# Designing a minibinder against a methionine sulfoxide reductase

A tryptophan, set in a loop beside a few strands, marks the site studied here. It belongs to the target, a peptide-methionine (R)-S-oxide reductase from Flavobacteriales, and the binder is a 64-residue miniprotein. All structures and binding outcomes here are computed, not measured.

Target sequence: MKFILFIFACICCSAYSQNPKTPNAPAQDLTCQKTDAEWKAQLDDNAYYVLREAGTERPFSGLYNNHYEQGTYKCAGCDAPLYASDNKYDSGSGWPAFDRAVEGAVSYRKDNKLGYTRIELICSSCDGHLGHLFNDGPQQTTGQRHCINSVALVFNAENE

Starting binder: QYSEEEKEIMAMVYDVLQESKNLEEAFQKWYAELRKRFPKVAGKFTKEELRELFQRYVEIVKPA

Predicted complex (target, then binder):
């Protein structure tokens, strides 16, 4: 008279395991994929303009431009952690600045849109546009400035 | 540490940069808007002094 339910859920993780295409295949699969219609239904117009259309918010307009509370800045689209408050600093520009991202959280792409090369910062989870990377950041740490649109971020004060 | 007036004047530089083919066109648009919206500020400086200020602001408001 005792049920020992041995749930050895050896769940055959059937199928959802992706084979690498080659030994050197890039890890380009997005964790969060949605259609443009789904993104547009989810995101405010300004967040959609930045995350999905690679727009830039007007300088000095962003909620996080002058914001230094302890916590985590997550992607406004997919909720992935992107930046920690410990890496935020005052760049004197019109946008939030960080000297580094959470490891693996952002991807980098060349951008020639302004007649010179910039490095675009992209959310690795949903491919959302975040902003640009510059090399004029704090030399005491990384020398990097991750220049990020506030509307691409949602701040979480807990757990940080 | 910019005043709210300074922030708006700098943001106007960003706006004209998005709508202009080159820096000279952007400056002329910004100069016209500055004289219209902030005549006291515009009146304190020569046009050439305002061109120098515009060029400094261009460096500050590089798009994210």
């Amino acid at each position: 008279m005792k049920f020992i339910l041995f749930i050895f859920a050896c769940i055959c993780c059937s199928a959802y395991s992706q084979n690498p295409k080659t030994p050197n295949a890039p890890a380009q699969d997005l964790t969060c994929q949605k259609t443009d219609a789904e993104w547009k239904a989810q995101l405010d117009d300004n967040a959609y303009y930045v995350l999905r259309e690679a727009g830039t918010e007007r300088p000095f307009s962003g909620l996080y431009n002058n914001h230094y509370e302890q916590g985590t800045y997550k992607c406004a689209g997919c909720d992935a952690p992107l930046y920690a408050s410990d890496n935020k600093y005052d760049s004197g520009s019109g946008w939030p600045a960080f000297d580094r991202a959470v490891e693996g959280a952002v991807s980098y792409r060349k951008d020639n849109k302004l007649g010179y090369t910039r490095i675009e910062l992209i959310c690795s989870s949903c491919d959302g546009h975040l902003g640009h990377l510059f090399n004029d950041g704090p030399q005491q740490t990384t020398g990097q400035r991750h220049c990020i649109n506030s509307v691409a971020l949602v701040f979480n004060a807990e757990n940080e | 540490q910019y005043s709210e007036e300074e922030k708006e004047i700098m943001a106007m530089v960003y706006d004209v940069l998005q709508e202009s083919k080159n820096l000279e066109e952007a400056f002329q648009k910004w100069y016209a808007e500055l004289r219209k919206r902030f005549p006291k500020v515009a009146g304190k400086f020569t046009k050439e002094e305002l061109r120098e200020l515009f060029q400094r602001y261009v460096e500050i408001v590089k798009p994210a």

The binder's first helix lies along the target's Arg58, Pro59 and Phe60 and reaches Trp95, while its C-terminal tail meets Trp95, Arg118 and His132. All mutations are in the binder, and each mutant is made from and compared with the incumbent, the best design so far.

## The N-terminal end and its neighbors

Q: In a word or two, what is the predicted binding consequence of K7L?

A: Steep decline. Leucine rests against the target's Phe60, as lysine did. However, the binder's Tyr2 leaves that ring, its Val61 trades Trp95 for Phe60, and its Pro63 loses a backbone hydrogen bond to Arg118. The branched side chain may disturb how the whole binder sits.

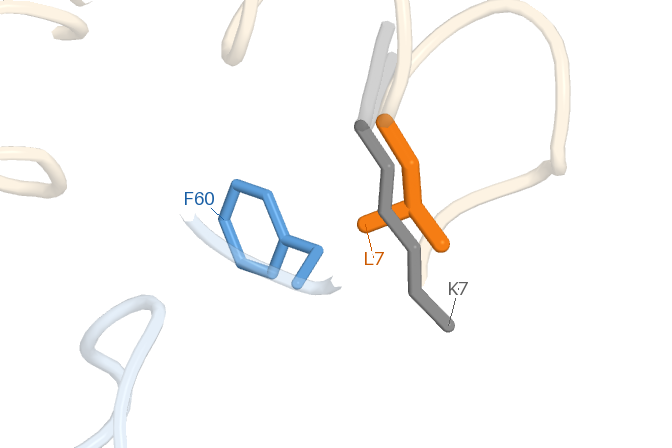
K7L beside the target's Phe60, with the old side chain gray, the new one orange and target residues blue. The close-ups each come from a single predicted structure, whose polar contacts are dashed; only those that persist from model to model count as bonds in the text.

Q: Would Y2R/E8D/A11V be expected to raise or lower binding?

A: Lower it, most likely. The binder's Arg2 gives up Tyr2's contact with the target's Phe60 and hydrogen-bonds to the Gly92 backbone. Asp8, shorter than glutamate, loses the salt bridge to the target's Arg58, and Val11 touches Phe60 instead of Arg58. The pose shifts, and no mutation can be blamed alone.

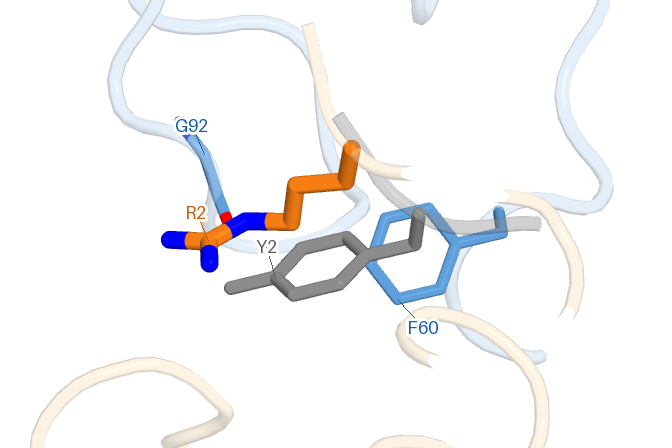
Y2R with the target's Phe60 and Gly92.

## Around the target's Pro59 and Trp95

Q: Does W30F/E59A/V61L weaken or strengthen the predicted grip?

A: It weakens it. Binder positions 30 and 59 have no steady target contact before or after, and Leu61 meets the target's Pro59 and Trp95 as valine did. The tail gains some packing but loses its hydrogen bond to the target's Arg118. A rearranged tail or a less stable binder fold could be responsible.

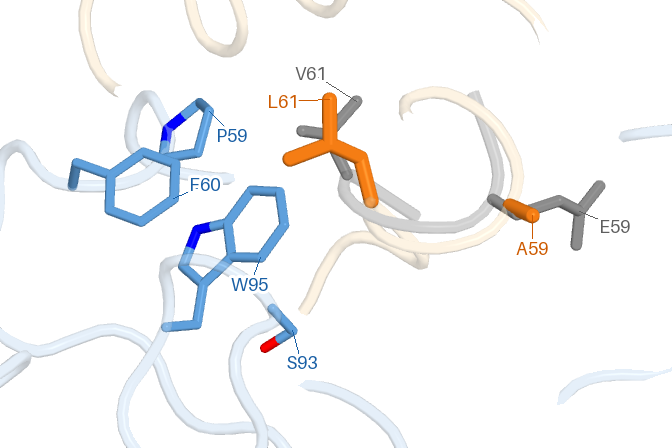
V61L and E59A near the target's Pro59, Phe60, Ser93 and Trp95.

Q: Is Y14F predicted to be the better binder?

A: Yes, predicted better. The binder's Tyr14 lay against the target's Arg58, Pro59 and Trp95. Phenylalanine keeps these partners and adds Thr56 and Glu57. Removing the hydroxyl probably lets the ring settle more closely without burying a polar group. Y14F is carried forward.

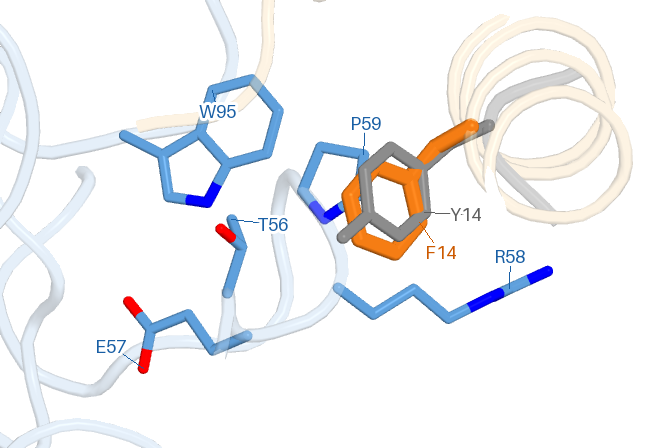
Y14F among the target's Thr56, Glu57, Arg58, Pro59 and Trp95.

Q: Briefly, what is the computed effect of Q1K/K7A/F14M on binding?

A: Steep decline. The binder's first residue loses a marginal contact with the target's Asp90, while Ala7 still touches Phe60. Met14 retains the target's Thr56, Pro59 and Trp95 but misses Glu57 and Arg58. A flexible chain may replace a flat ring poorly, though its effect is not isolated.

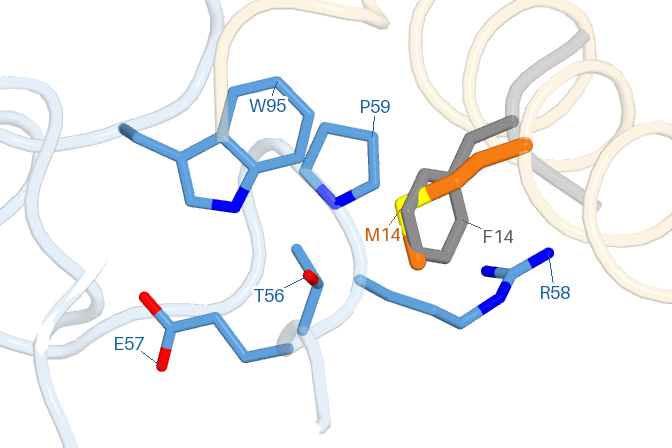
F14M with the target's Thr56, Glu57, Arg58, Pro59 and Trp95.

## Along and behind the first helix

Q: Relative to the incumbent, should Y2H/M10E/L17F raise or lower predicted binding?

A: Lower it, and by a lot. The binder's His2 only grazes the target's Phe60, and Glu10 puts a charge against that ring in place of nonpolar methionine. The pose shifts, and position 17, previously without a steady partner, now meets the target's Lys113, Leu114 and Tyr116. These new contacts apparently do not make up for the disruption.

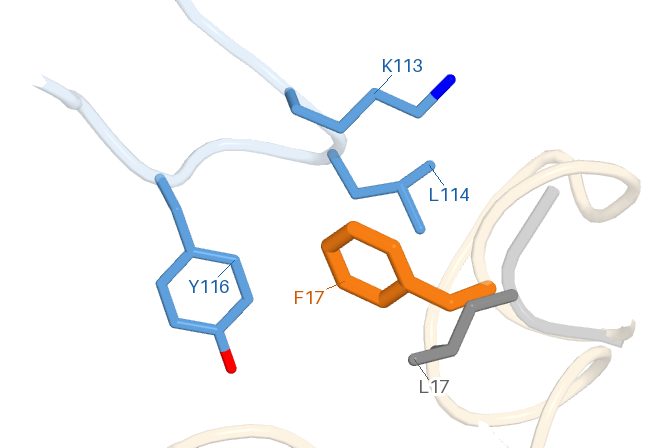
L17F against the target's Lys113, Leu114 and Tyr116.

Q: Could you tell me whether R35K weakens or strengthens the modeled grip?

A: Neither; it is essentially unchanged. Both side chains are positive, and neither makes steady contact with the target from the binder's second helix. The incumbent keeps Arg35.

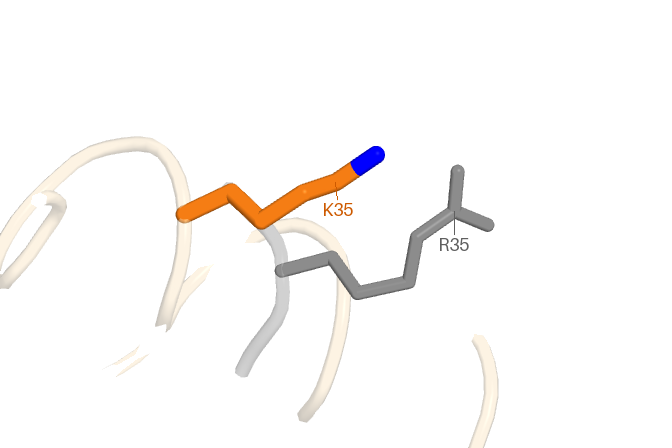
R35K, with no target residue close enough to draw.

## The target's Arg58 and the adjoining surface

Q: Is E8V/F14L/V61I predicted to bind better than the incumbent?

A: No, predicted far worse. The mutant has no reliable pose, so its contacts are unknown. Valine cannot supply the salt bridge from binder Glu8 to target Arg58, and the other mutations reshape side chains that covered the target's Pro59 and Trp95. Any of them could contribute.

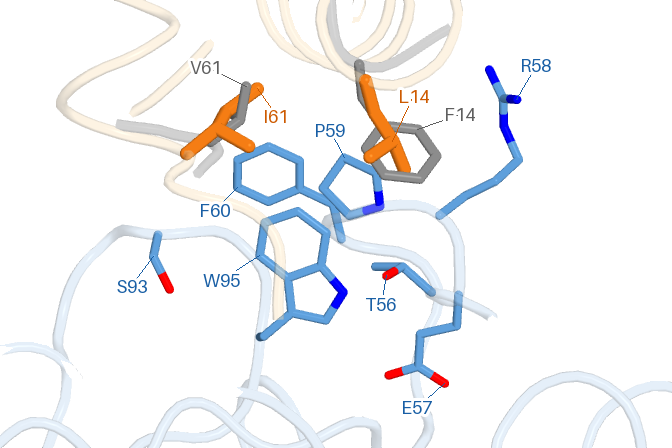
F14L and V61I near the target's Arg58, Pro59, Phe60 and Trp95.

Q: In short, what does D15N do to predicted binding?

A: A large decline. The binder's Asp15 forms a salt bridge with the target's Arg58, which neutral asparagine only brushes. Binder Ala11 loses Arg58 too. Since the two side chains are nearly the same size, the missing charge is the likely cause.

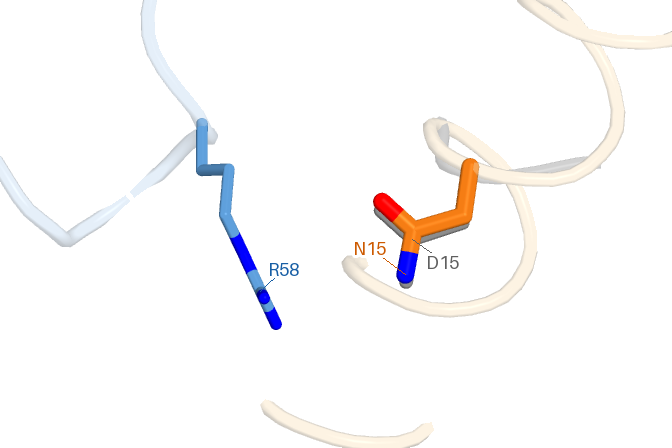
D15N beside the target's Arg58.

Q: Would A11Q be expected to raise or lower affinity?

A: Lower it, most likely. The binder's Gln11 keeps alanine's contact with the target's Arg58 and adds a hydrogen bond to the Pro59 backbone, but binder Glu8 loses its salt bridge. The larger side chain may crowd the arginine, exchanging a charge pair for a less useful bond.

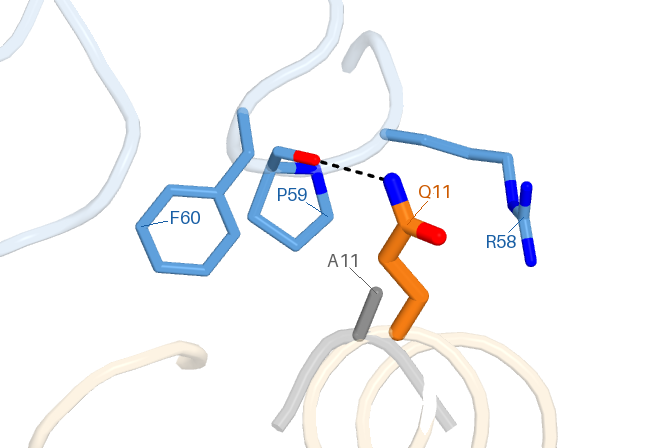
A11Q with the target's Arg58, Pro59 and Phe60.

Q: Does F14S loosen or tighten the computed hold on the target?

A: It loosens it greatly. Of the target residues that the binder's Phe14 covered, serine keeps only Pro59. Gains elsewhere, including a hydrogen bond from binder Gln18 to target Tyr49, do not compensate. Small, polar serine probably leaves a gap beside the target's Trp95.

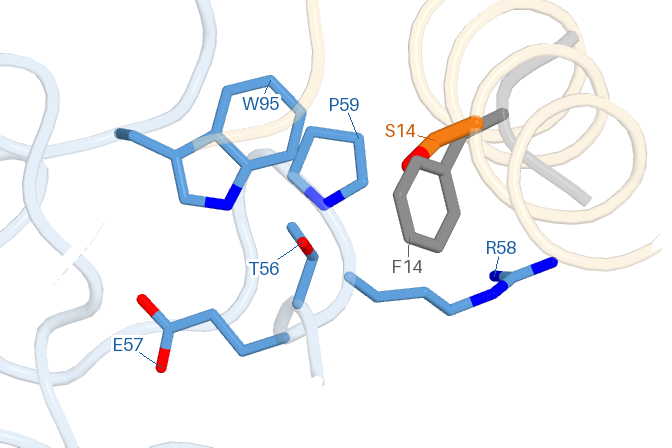
F14S among the target's Thr56, Glu57, Arg58, Pro59 and Trp95.

Q: Is Y2V/A11F/K62D the better binder in the predictions?

A: No, predicted far worse, and its placement is too uncertain to read contacts from. The binder loses the ring that met the target's Phe60 and gains a bulky one where Ala11 touched Arg58. Its Lys62, which skimmed the target's Trp95, becomes an acid near the target's Asp136. Lost packing, crowding and repulsion are all plausible.

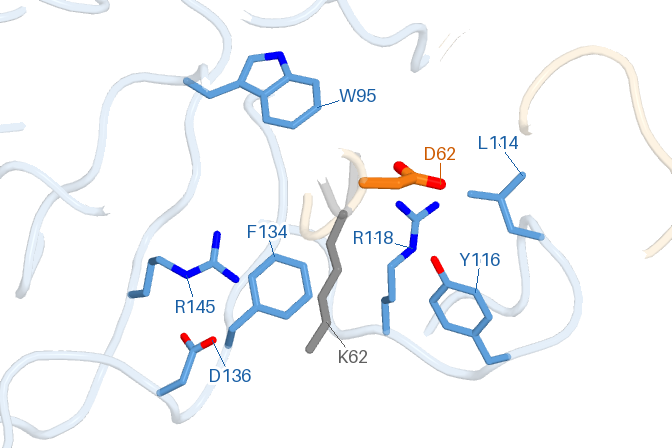
K62D, laid onto the earlier design's pose, near the target's Trp95, Arg118, Phe134, Asp136 and Arg145.

Q: In a word or two, what binding consequence is expected from E8Q?

A: Steep decline. Glutamine keeps glutamate's length but makes no steady target contact, so the salt bridge to the target's Arg58 is gone, along with binder Ala11's packing there. The binder's Arg37 no longer sits near that like charge, but this brings no rescue. As with D15N, the negative charge appears to be what matters.

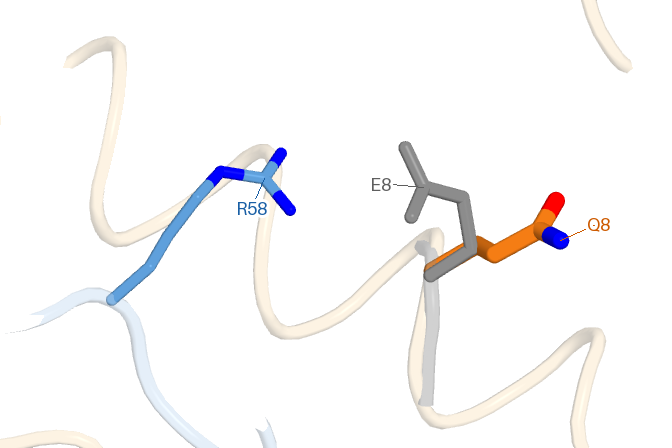
E8Q beside the target's Arg58.

## The tail and its partners on the first helix

Q: Should A64E raise or lower modeled binding?

A: Lower it, most likely. The binder's Ala64 nestles against the target's Trp95 and Cys147, while its backbone hydrogen-bonds to Thr56 and His132. Glutamate is left with only a hydrogen bond to His132. It seems too large or too polar to sit where alanine does.

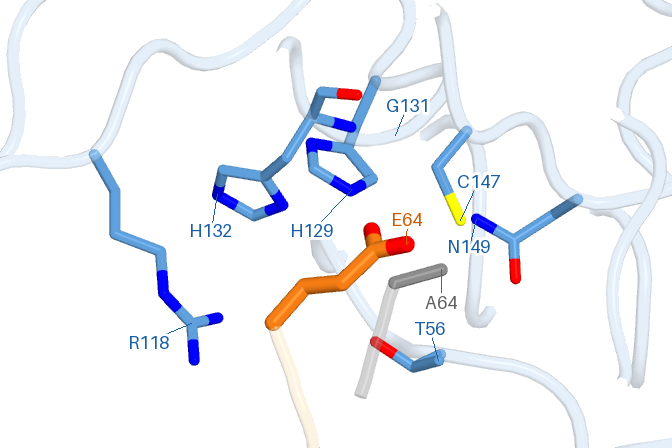
A64E, with the old binder laid onto the new pose, near the target's Thr56, Arg118, His132 and Cys147.

Q: Could you advise whether Y2Q/E8R/A64S weakens or strengthens the predicted grip?

A: It weakens it greatly, and the pose shifts. The binder's Gln2 leaves the target's Phe60 for Gly92, and Arg8 replaces the acid that paired with the target's Arg58, making no steady contact itself. Ser64 keeps the backbone hydrogen bonds but packs against the target's Thr56 instead of Trp95 and Cys147. Given E8Q, the charge reversal is a strong suspect.

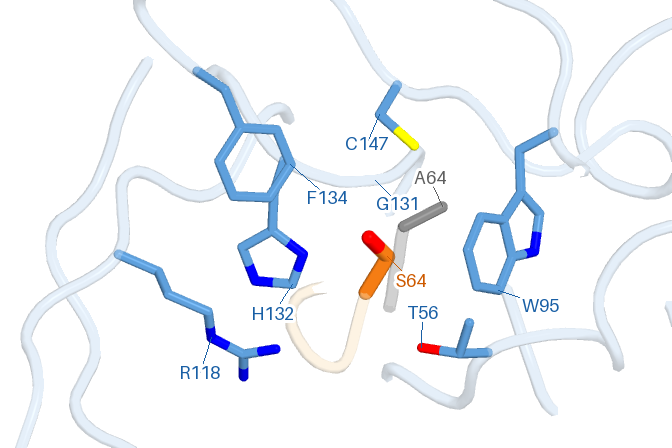
A64S with the target's Thr56, Trp95, His132 and Cys147.

Q: Is Q1Y/D15Q/V61F predicted to outdo the incumbent?

A: No, predicted far worse, with no dependable pose. The binder's Gln1 hardly touched the target, but D15Q removes an acid that paired with the target's Arg58, a loss already costly in D15N. Phenylalanine may also be too large where binder Val61 met the target's Pro59 and Trp95.

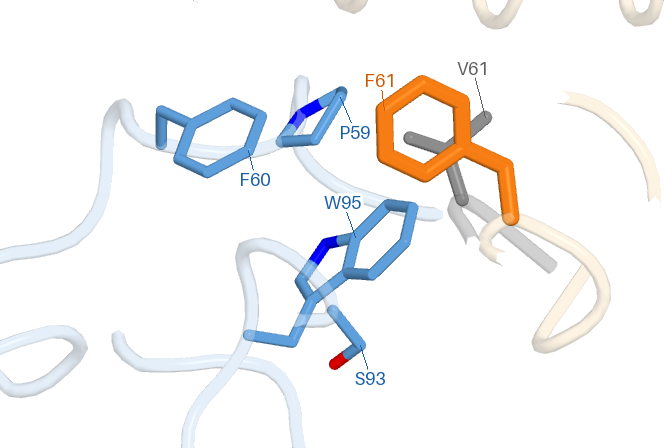
V61F, laid onto the earlier design's pose, near the target's Pro59, Phe60, Ser93 and Trp95.

Q: What is the predicted binding consequence of L17Q/K44G/K62R?

A: Improvement. Binder positions 17 and 44 have no steady target contact before or after. Where Lys62 skimmed the target's Trp95, arginine lies against Phe134 and forms a salt bridge with Asp136, despite the target's positive Arg145 nearby. Binder Tyr2 and Asp15 also gain packing on Gly92 and Arg58, respectively. Arginine's flat, charged tip suits an aromatic and acidic patch, but its contribution is not isolated. All three mutations are carried forward.

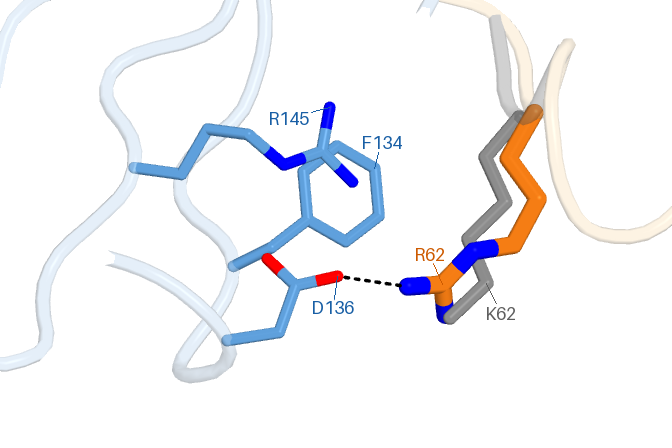
K62R with the target's Phe134, Asp136 and Arg145.

Q: Would M10E/F14Y/D15Y be expected to raise or lower binding?

A: Lower it sharply, most likely. The pose shifts, and binder positions 2, 7 and 10 all leave the target's Phe60. The binder's Tyr15 gives up the salt bridge to Arg58 and occupies Phe14's former patch, while Tyr14 keeps Trp95 and moves toward the target's Phe134 and His132. The helix seems to slide out of register.

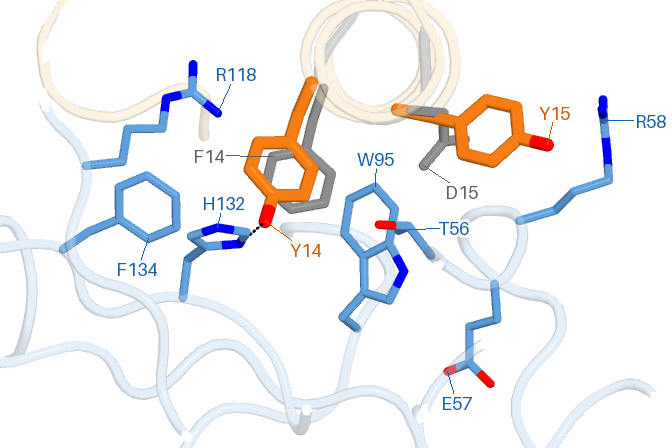
F14Y and D15Y, with the old binder laid onto the new pose, near the target's Arg58, Trp95, His132 and Phe134.

## The whole interface

The best design carries Y14F/L17Q/K44G/K62R. It is predicted to bind far better than the starting binder, and its interface is modeled with confidence.

Final binder: QYSEEEKEIMAMVFDVQQESKNLEEAFQKWYAELRKRFPKVAGGFTKEELRELFQRYVEIVRPA

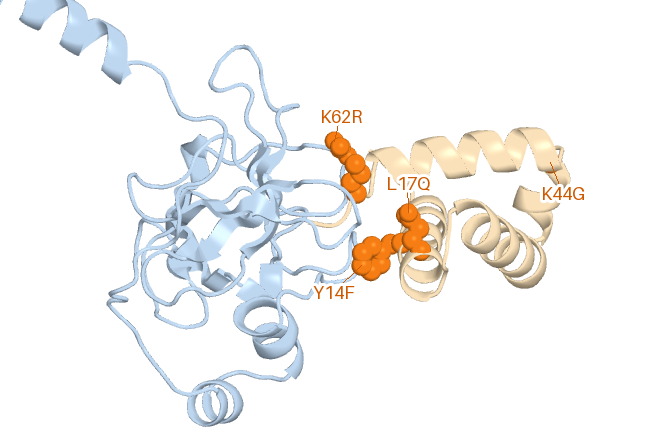
The final complex, with the target pale blue, the binder pale orange and side chains that differ from the start as orange spheres.

On the first helix, the predictions favor acids at binder positions 8 and 15 to pair with the target's Arg58, and a small alanine at 11 between them. Position 14 does best as phenylalanine, spanning the target's Thr56, Arg58, Pro59 and Trp95. Binder Tyr2, Lys7 and Met10 cover the target's Phe60, although only Lys7 is tested alone.

In the tail, the predictions favor alanine at binder position 64, against the target's Trp95 and Cys147, and backbone hydrogen bonds to Thr56, Arg118 and His132. With less certainty, they favor valine at binder position 61 and arginine at 62, the latter reaching the target's Phe134 and Asp136.

They argue against neutralizing either acid, enlarging position 11, shrinking the ring at 14, or placing leucine at 7 or glutamate at 64. New contacts are seldom predicted to help when they displace the ones that hold the binder in position.